Engineer: The target is a YcfA family protein: MGGKRLPAVRPREVIRALERNGFVIRRQTGSHVQLYHRTDPKRFVTVPYHNKDLNIKTLRSIIARAGWTIEEFLEVL

The starting binder is an antibody Fv: VH: EVQLLESGGGLVQPGGSLRLSCAASGFTFSSNEMSWVRQAPGKGLEWVSSISLKGTTTYYADSVKGRFTISRDNSKNTLYLQMNSLRAEDTAVYYCARMYEGFFPDPDEEDVWGQGTTVTVSS VL: QAVLTQPASLSASPGASASLTCTLRSGINVGNDIIYWYQQKPGSPPQYLLRYFSDAIKQQGSGVPSRFSGSKDASANAGILLISGLQSEDEADYYCMIVDGPDIVFGGGTKLTVL

Structure prediction before any mutation:
Amino acid sequence: MGGKRLPAVRPREVIRALERNGFVIRRQTGSHVQLYHRTDPKRFVTVPYHNKDLNIKTLRSIIARAGWTIEEFLEVL
Amino acid sequence: EVQLLESGGGLVQPGGSLRLSCAASGFTFSSNEMSWVRQAPGKGLEWVSSISLKGTTTYYADSVKGRFTISRDNSKNTLYLQMNSLRAEDTAVYYCARMYEGFFPDPDEEDVWGQGTTVTVSS
Amino acid sequence: QAVLTQPASLSASPGASASLTCTLRSGINVGNDIIYWYQQKPGSPPQYLLRYFSDAIKQQGSGVPSRFSGSKDASANAGILLISGLQSEDEADYYCMIVDGPDIVFGGGTKLTVL
């Protein structure tokens, strides 16, 4: 009995999903970008900006900070 | 090819109403935030309203809040703007636009603007 | 106070460069915003040119010549659109734009004349 598996996802795909769902890039620090929701700035997400698949723990943290379930994330990917 | 086609403009008296429509084709409409932007004669661009992918979140410029309502029907690939209590300063060309997509190469990465529909509010 | 301020007009010669500025009001730091640029020719809708956050985070519109580029001047709190090697077809109105909370905000536009 397995749960849903997250696919291999790159930072660009997560950033695109965030931007399409009301988040805007507001800060870059080193190799990371920070995105804030336009109308709820307490909702913010930090994403590594590189061309490799995201570590699974990092991806789960991003999804949770975006305010999504895994299912919701898969719908917006 | 990606297209946006506005309709529903016309001449209306102050206090009147109009409903604008924007037919979208050539892209996945339901995956995109959509906006209305207007331009008064001889003036610059002014954002009017935006609506989220599913239509659950709407945004309005202060100048139109309470008078204009943005909506979408994803099954018809159509964006709407209901304009009530129209004023002379609402006279403009109204553009339908898909604005600010992601930063990576993708056929859906670019802004797309329609040709506009003209609203004239005059007594 | 306008959120974005652009000079109303700018003239430059063919082959030269034009530097179009988009100054953010105090209280908004240009380093925290993506600056979008649009071109509009008479009788036509606006056309997307490019967006710029940093040299690492930027995007050129499809079909937009590389002689169009974006940058920022942090000391002036401004976004910059640079057009090098000016051609007659570059004569147009140019608008900057940012997302400011729930709002999309345009500058007043700059009319570029190529003489």

Where do they meet?

Analyst: At an arginine-rich site spanning the target's helical R12 to R20, a strand including I25, R26 and Q28, and loop residues R38, T39 and Y49. Binder residues are marked HC or LC, for heavy or light chain, and numbered sequentially along each. All structures and outcomes here are computed predictions, untested by experiment.

Engineer: How does a candidate with LC D100N and G101P fare?

Analyst: It is predicted to bind more weakly than the start. In CDR-L3, LC D100 grazes target R26, and LC G101 makes a backbone hydrogen bond to target R38. Proline may distort that backbone, but the new pose is too uncertain to tell.

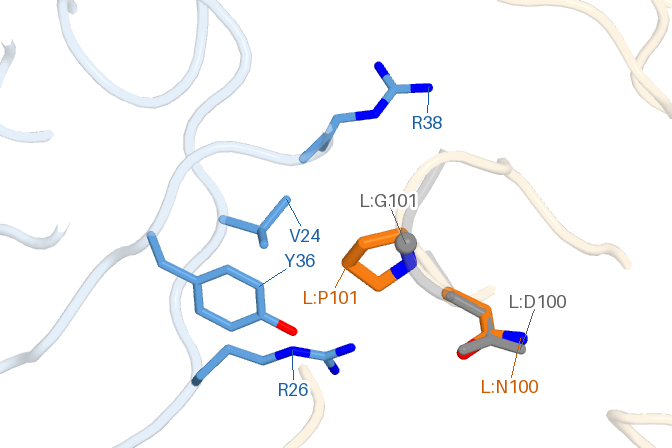
LC G101P and D100N near target R26 and R38, with old side chains gray, new ones orange and target residues blue. Here and below, any dashes link polar atoms that lie close in one sampled model; the text follows the consensus of the predictions, so the two can differ.

Engineer: What about LC G101Y with D103E?

Analyst: Predicted affinity is far lower, with no reliable pose. Both original residues meet target R38, LC D103 only lightly. A bulky ring replacing glycine could crowd this loop.

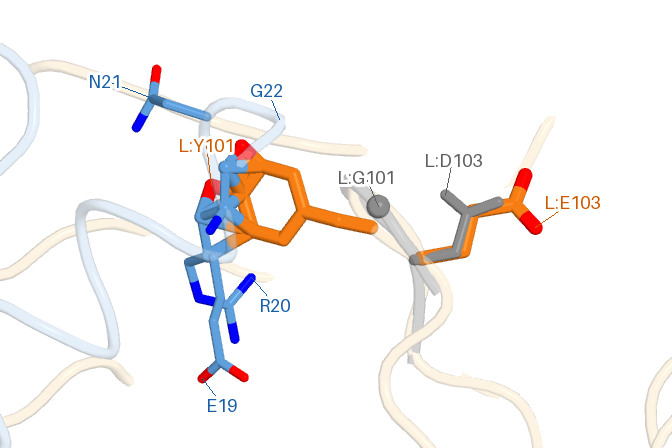
LC G101Y and D103E near target E19 to G22, with the old binder overlaid on the new pose.

Engineer: And HC D108E with LC V99T?

Analyst: That comes out far behind in the prediction. HC D108 only brushes target R20, whereas LC V99 rests against target V24 and R38. Threonine's hydroxyl may suit that spot poorly, though no dependable structure shows it.

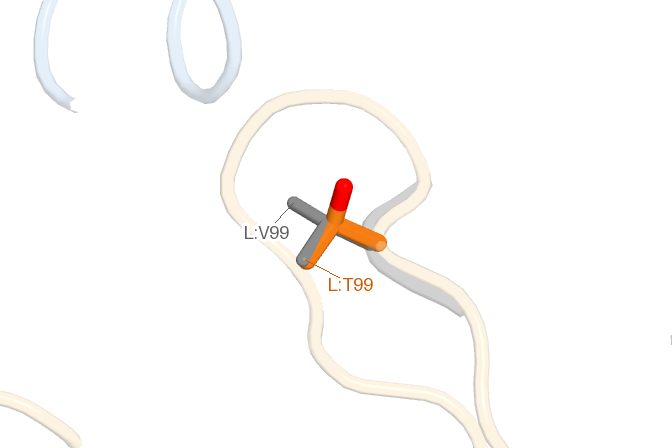
LC V99T, with the old binder overlaid on the new pose.

Engineer: What does HC Y100E do alone?

Analyst: It is predicted to weaken binding. This CDR-H3 tyrosine has no consistent target contact at this stage, and the new pose is uncertain, so contacts don't explain the loss.

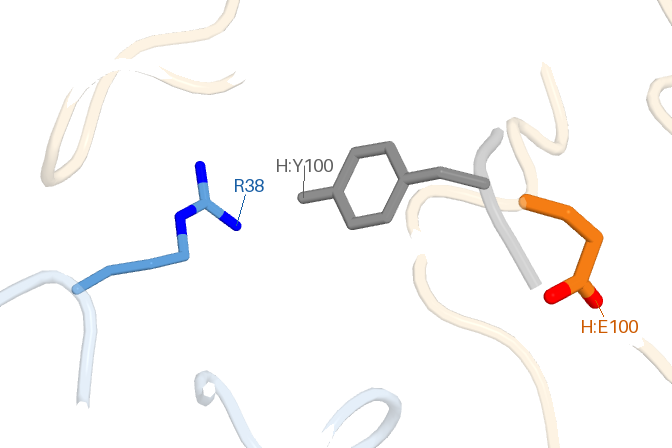
HC Y100E beside target R38.

Engineer: How about HC D106E with LC D33Y?

Analyst: This candidate is predicted to bind more tightly and becomes the best design so far. HC E106 keeps the salt bridge to target R16. LC Y33 trades a salt bridge with target R26 for a hydrogen bond and packing. Aromatic rings pair well with arginine's flat guanidinium group, a plausible reason, though neither change is isolated.

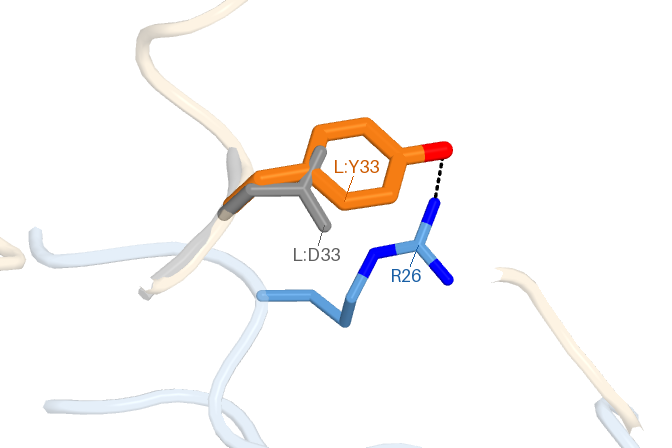
LC D33Y beside target R26.

Engineer: From there, HC F103I and E106W?

Analyst: Predicted affinity is higher, and both carry forward. HC I103 preserves the backbone hydrogen bond to target E19 and the contact with target I25. HC W106 lies against target R16 in place of the salt bridge, suggesting that this charge pair is dispensable.

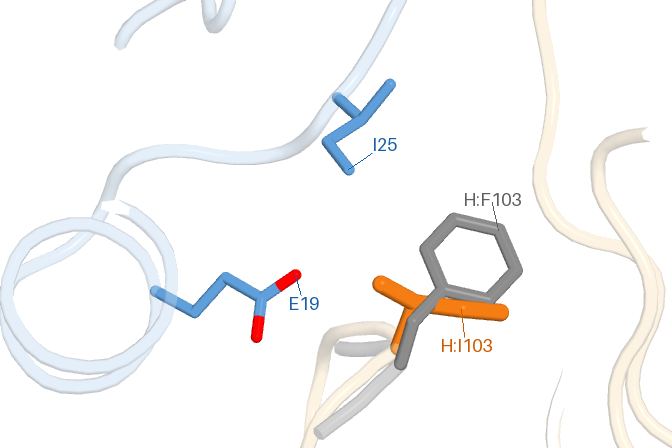
HC F103I with target E19 and I25.

Engineer: What happens with LC Y33D and F53V?

Analyst: Binding is predicted to be far weaker, and the pose is unresolved. Two rings go at once: the tyrosine on target R26 and the phenylalanine across target I25 to R27. The smaller replacements probably cannot cover that strand.

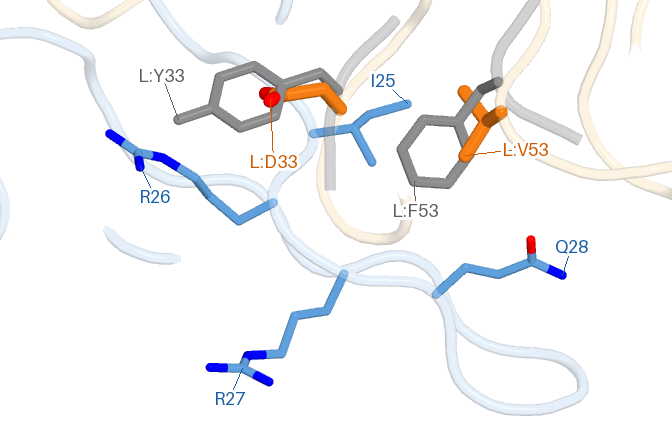
LC F53V and Y33D along target I25 to Q28.

Engineer: And LC I57V?

Analyst: Predicted affinity is about the same, so isoleucine stays. The shorter CDR-L2 side chain loses target Q28 but still reaches target Y49, suggesting that its Q28 contact matters little.

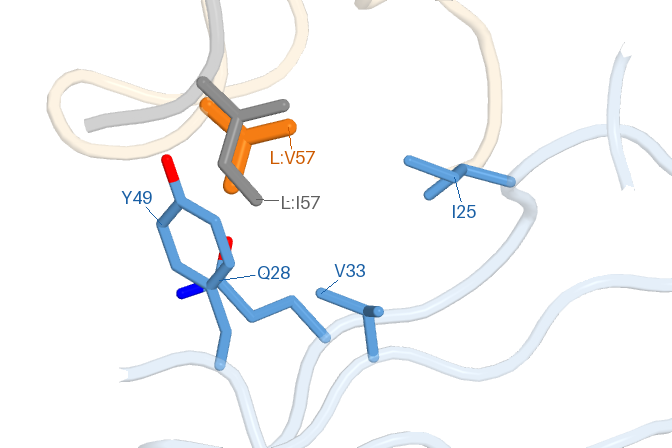
LC I57V among target I25, Q28, V33 and Y49.

Engineer: What about HC I103K?

Analyst: It is predicted to bind far more weakly. Isoleucine gives target I25 a nonpolar partner. Lysine would likely bury a charge there, although no trustworthy pose emerges.

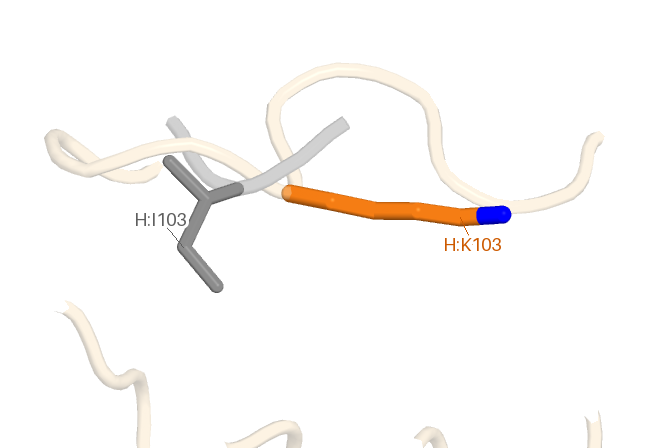
HC I103K, with the old binder superimposed on the new pose.

Engineer: How do HC G102L and LC G101Y fare together?

Analyst: They come out far behind in the prediction, without a settled pose. HC G102 skims target E19, and LC G101 bonds to target R38. Either position may lack room for a large side chain.

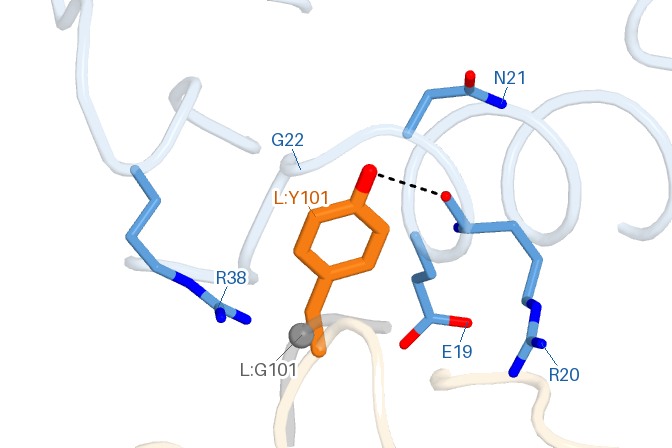
LC G101Y near target E19 to G22 and R38, with the old binder overlaid on the new pose.

Engineer: And HC Y59W with LC Y33D and G101Q?

Analyst: Predicted affinity is much lower. This alters the HC ring lying against target R38 and T39, the LC ring on target R26, and the glycine bonded to R38. With the new arrangement uncertain, the blame cannot be divided.

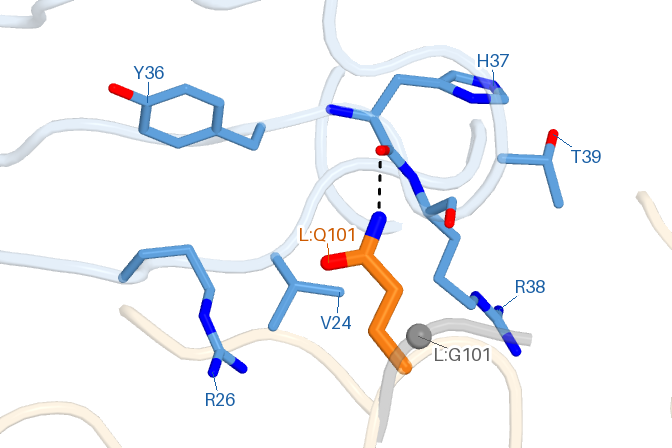
LC G101Q near target V24, R26, R38 and T39.

Engineer: What about HC Y59V with LC A56K and G101K?

Analyst: These are predicted to weaken binding greatly, leaving no clear pose. Valine removes the ring beside target R38 and T39, while lysines replace small residues near target Y49 and R38. Lost packing, crowding and repulsion could all contribute.

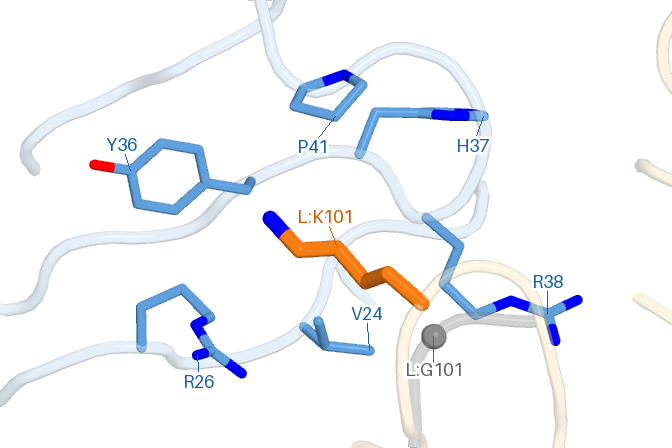
LC G101K near target V24, R26, H37 and R38.

Engineer: And HC F104R with LC G101Y?

Analyst: The pair falls far behind in the prediction and cannot be placed reliably. HC F104 nestles among target R12, I15 and Y49, where arginine would bring a like charge near R12. The glycine change could also be responsible.

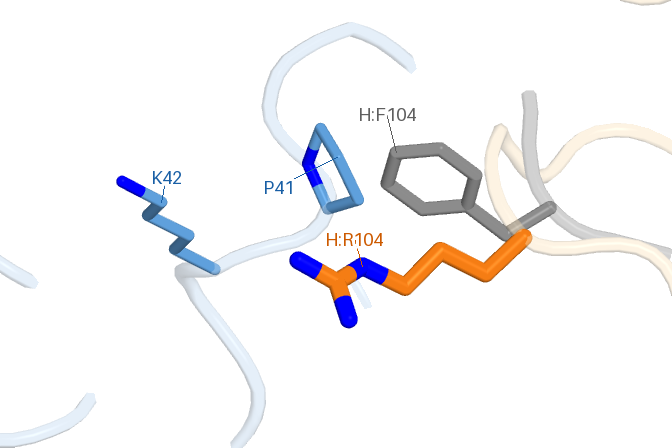
HC F104R near target P41 and K42, with the old binder superimposed on the new pose.

Engineer: What does LC I57L do?

Analyst: It is predicted to strengthen binding and is kept. Leucine retains target Y49 and touches target V33 instead of Q28. Since valine makes little difference, the gain may come from branching farther from the backbone, which could fit this nonpolar patch better.

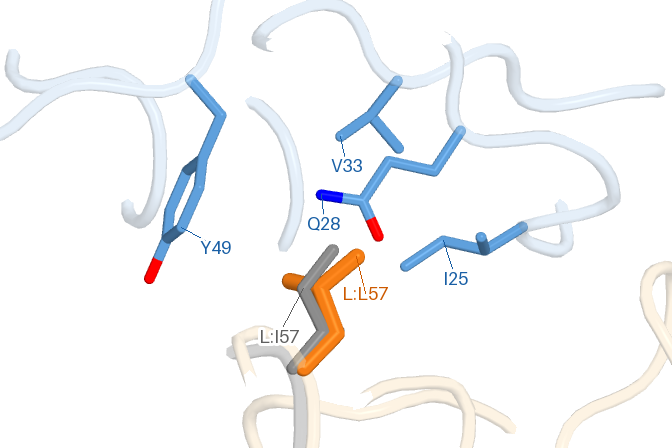
LC I57L among target I25, Q28, V33 and Y49.

Engineer: How about HC E101L, P105L and W106K?

Analyst: Together they come out ahead in the prediction, giving a new best design so far. HC L101 gives up a salt bridge to target R38 for light contacts with target E19, F23 and R38. HC L105 brushes target R16, and HC K106 lies against it despite their like charges. HC F104 also gains packing and a backbone hydrogen bond with R16, so the loop may sit better overall. No single change can take the credit.

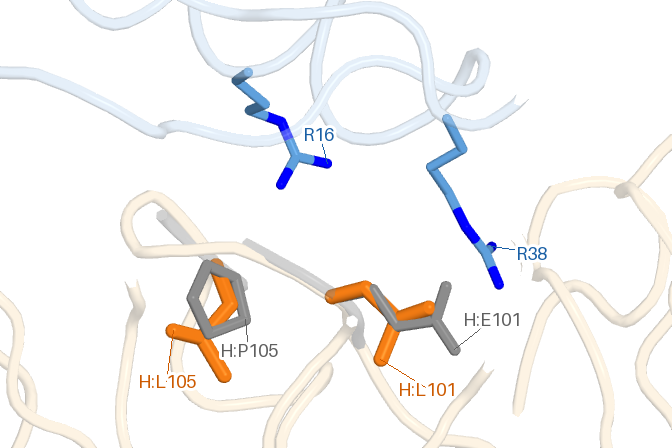
HC E101L and P105L with target R16 and R38.

Engineer: And HC S31G with E33Y?

Analyst: The prediction is essentially level, and neither is kept. In CDR-H1, glycine preserves the backbone hydrogen bond to target R20, while tyrosine replaces the salt bridge to target R38 with a hydrogen bond, perhaps an even trade.

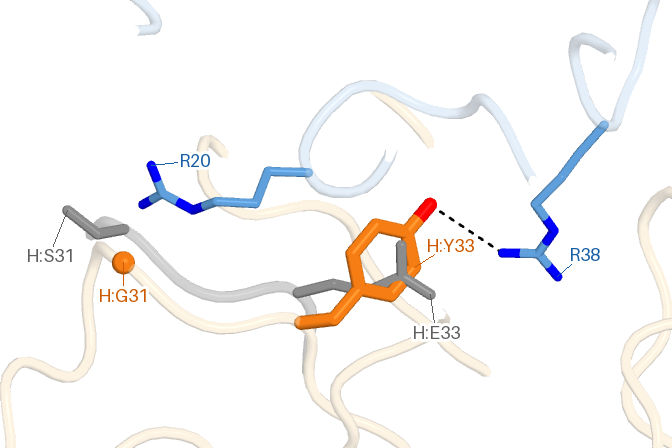
HC S31G and E33Y with target R20 and R38.

Engineer: What happens with LC I34W?

Analyst: Predicted affinity is far lower. Tryptophan presses against target I25, which isoleucine only grazes, but HC I103 loses its own contact there, and HC Y100 loses the hydrogen bond and packing it now has with target E19. The large ring seems to displace CDR-H3.

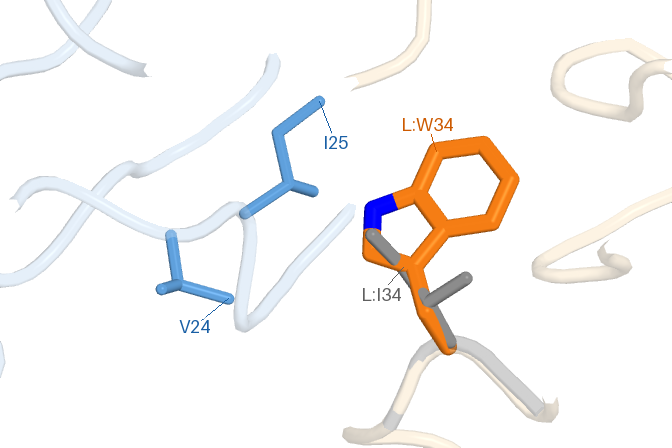
LC I34W beside target V24 and I25.

Engineer: And HC K106D?

Analyst: It is predicted to bind more weakly, even though aspartate forms a salt bridge with target R16 and HC E109 gains one with target R20. Losing lysine's packing against R16 may matter, but the contacts don't fully explain the result.

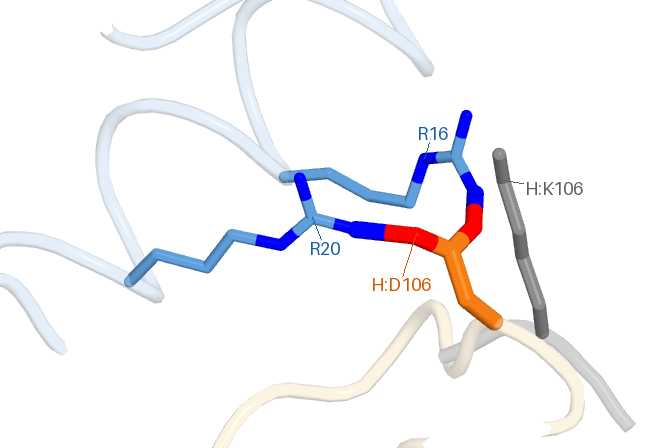
HC K106D with target R16 and R20.

Engineer: Which design is best overall?

Analyst: The one carrying HC E101L, F103I, P105L and D106K with LC D33Y and I57L, predicted to bind far more tightly than the start: VH: EVQLLESGGGLVQPGGSLRLSCAASGFTFSSNEMSWVRQAPGKGLEWVSSISLKGTTTYYADSVKGRFTISRDNSKNTLYLQMNSLRAEDTAVYYCARMYLGIFLKPDEEDVWGQGTTVTVSS VL: QAVLTQPASLSASPGASASLTCTLRSGINVGNYIIYWYQQKPGSPPQYLLRYFSDALKQQGSGVPSRFSGSKDASANAGILLISGLQSEDEADYYCMIVDGPDIVFGGGTKLTVL

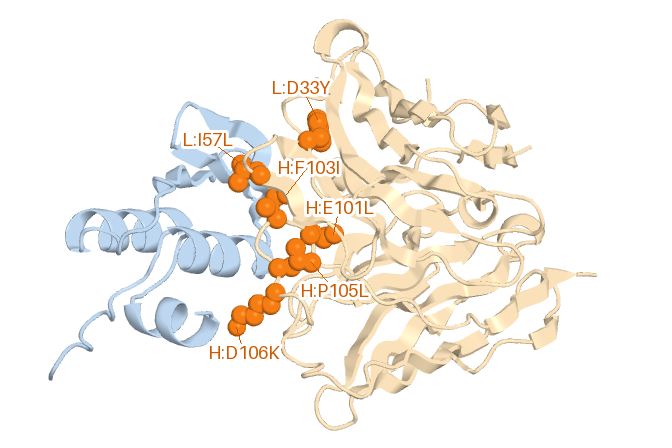
The final complex, target pale blue and binder pale orange, with side chains that differ from the start as orange spheres.

Engineer: So what does this target want from a binder?

Analyst: The predictions favor designs with aromatic rings against its arginines: HC F104 at target R12 and R16, LC Y33 and F53 around target R26, and HC Y59 at target R38. They favor a nonpolar residue at HC 103 against target I25, leucine at LC 57 beside target Y49, and tyrosine over glutamate at HC 100. HC E33 and E109 retain salt bridges to target R38 and R16, yet charge matching alone is a poor guide, since lysine beats aspartate at HC 106.

They disfavor tryptophan's bulk at LC 34 and lysine at HC 103. LC V99 and G101 also look best left alone beside target R38: every candidate altering either falls behind, although always with other changes present.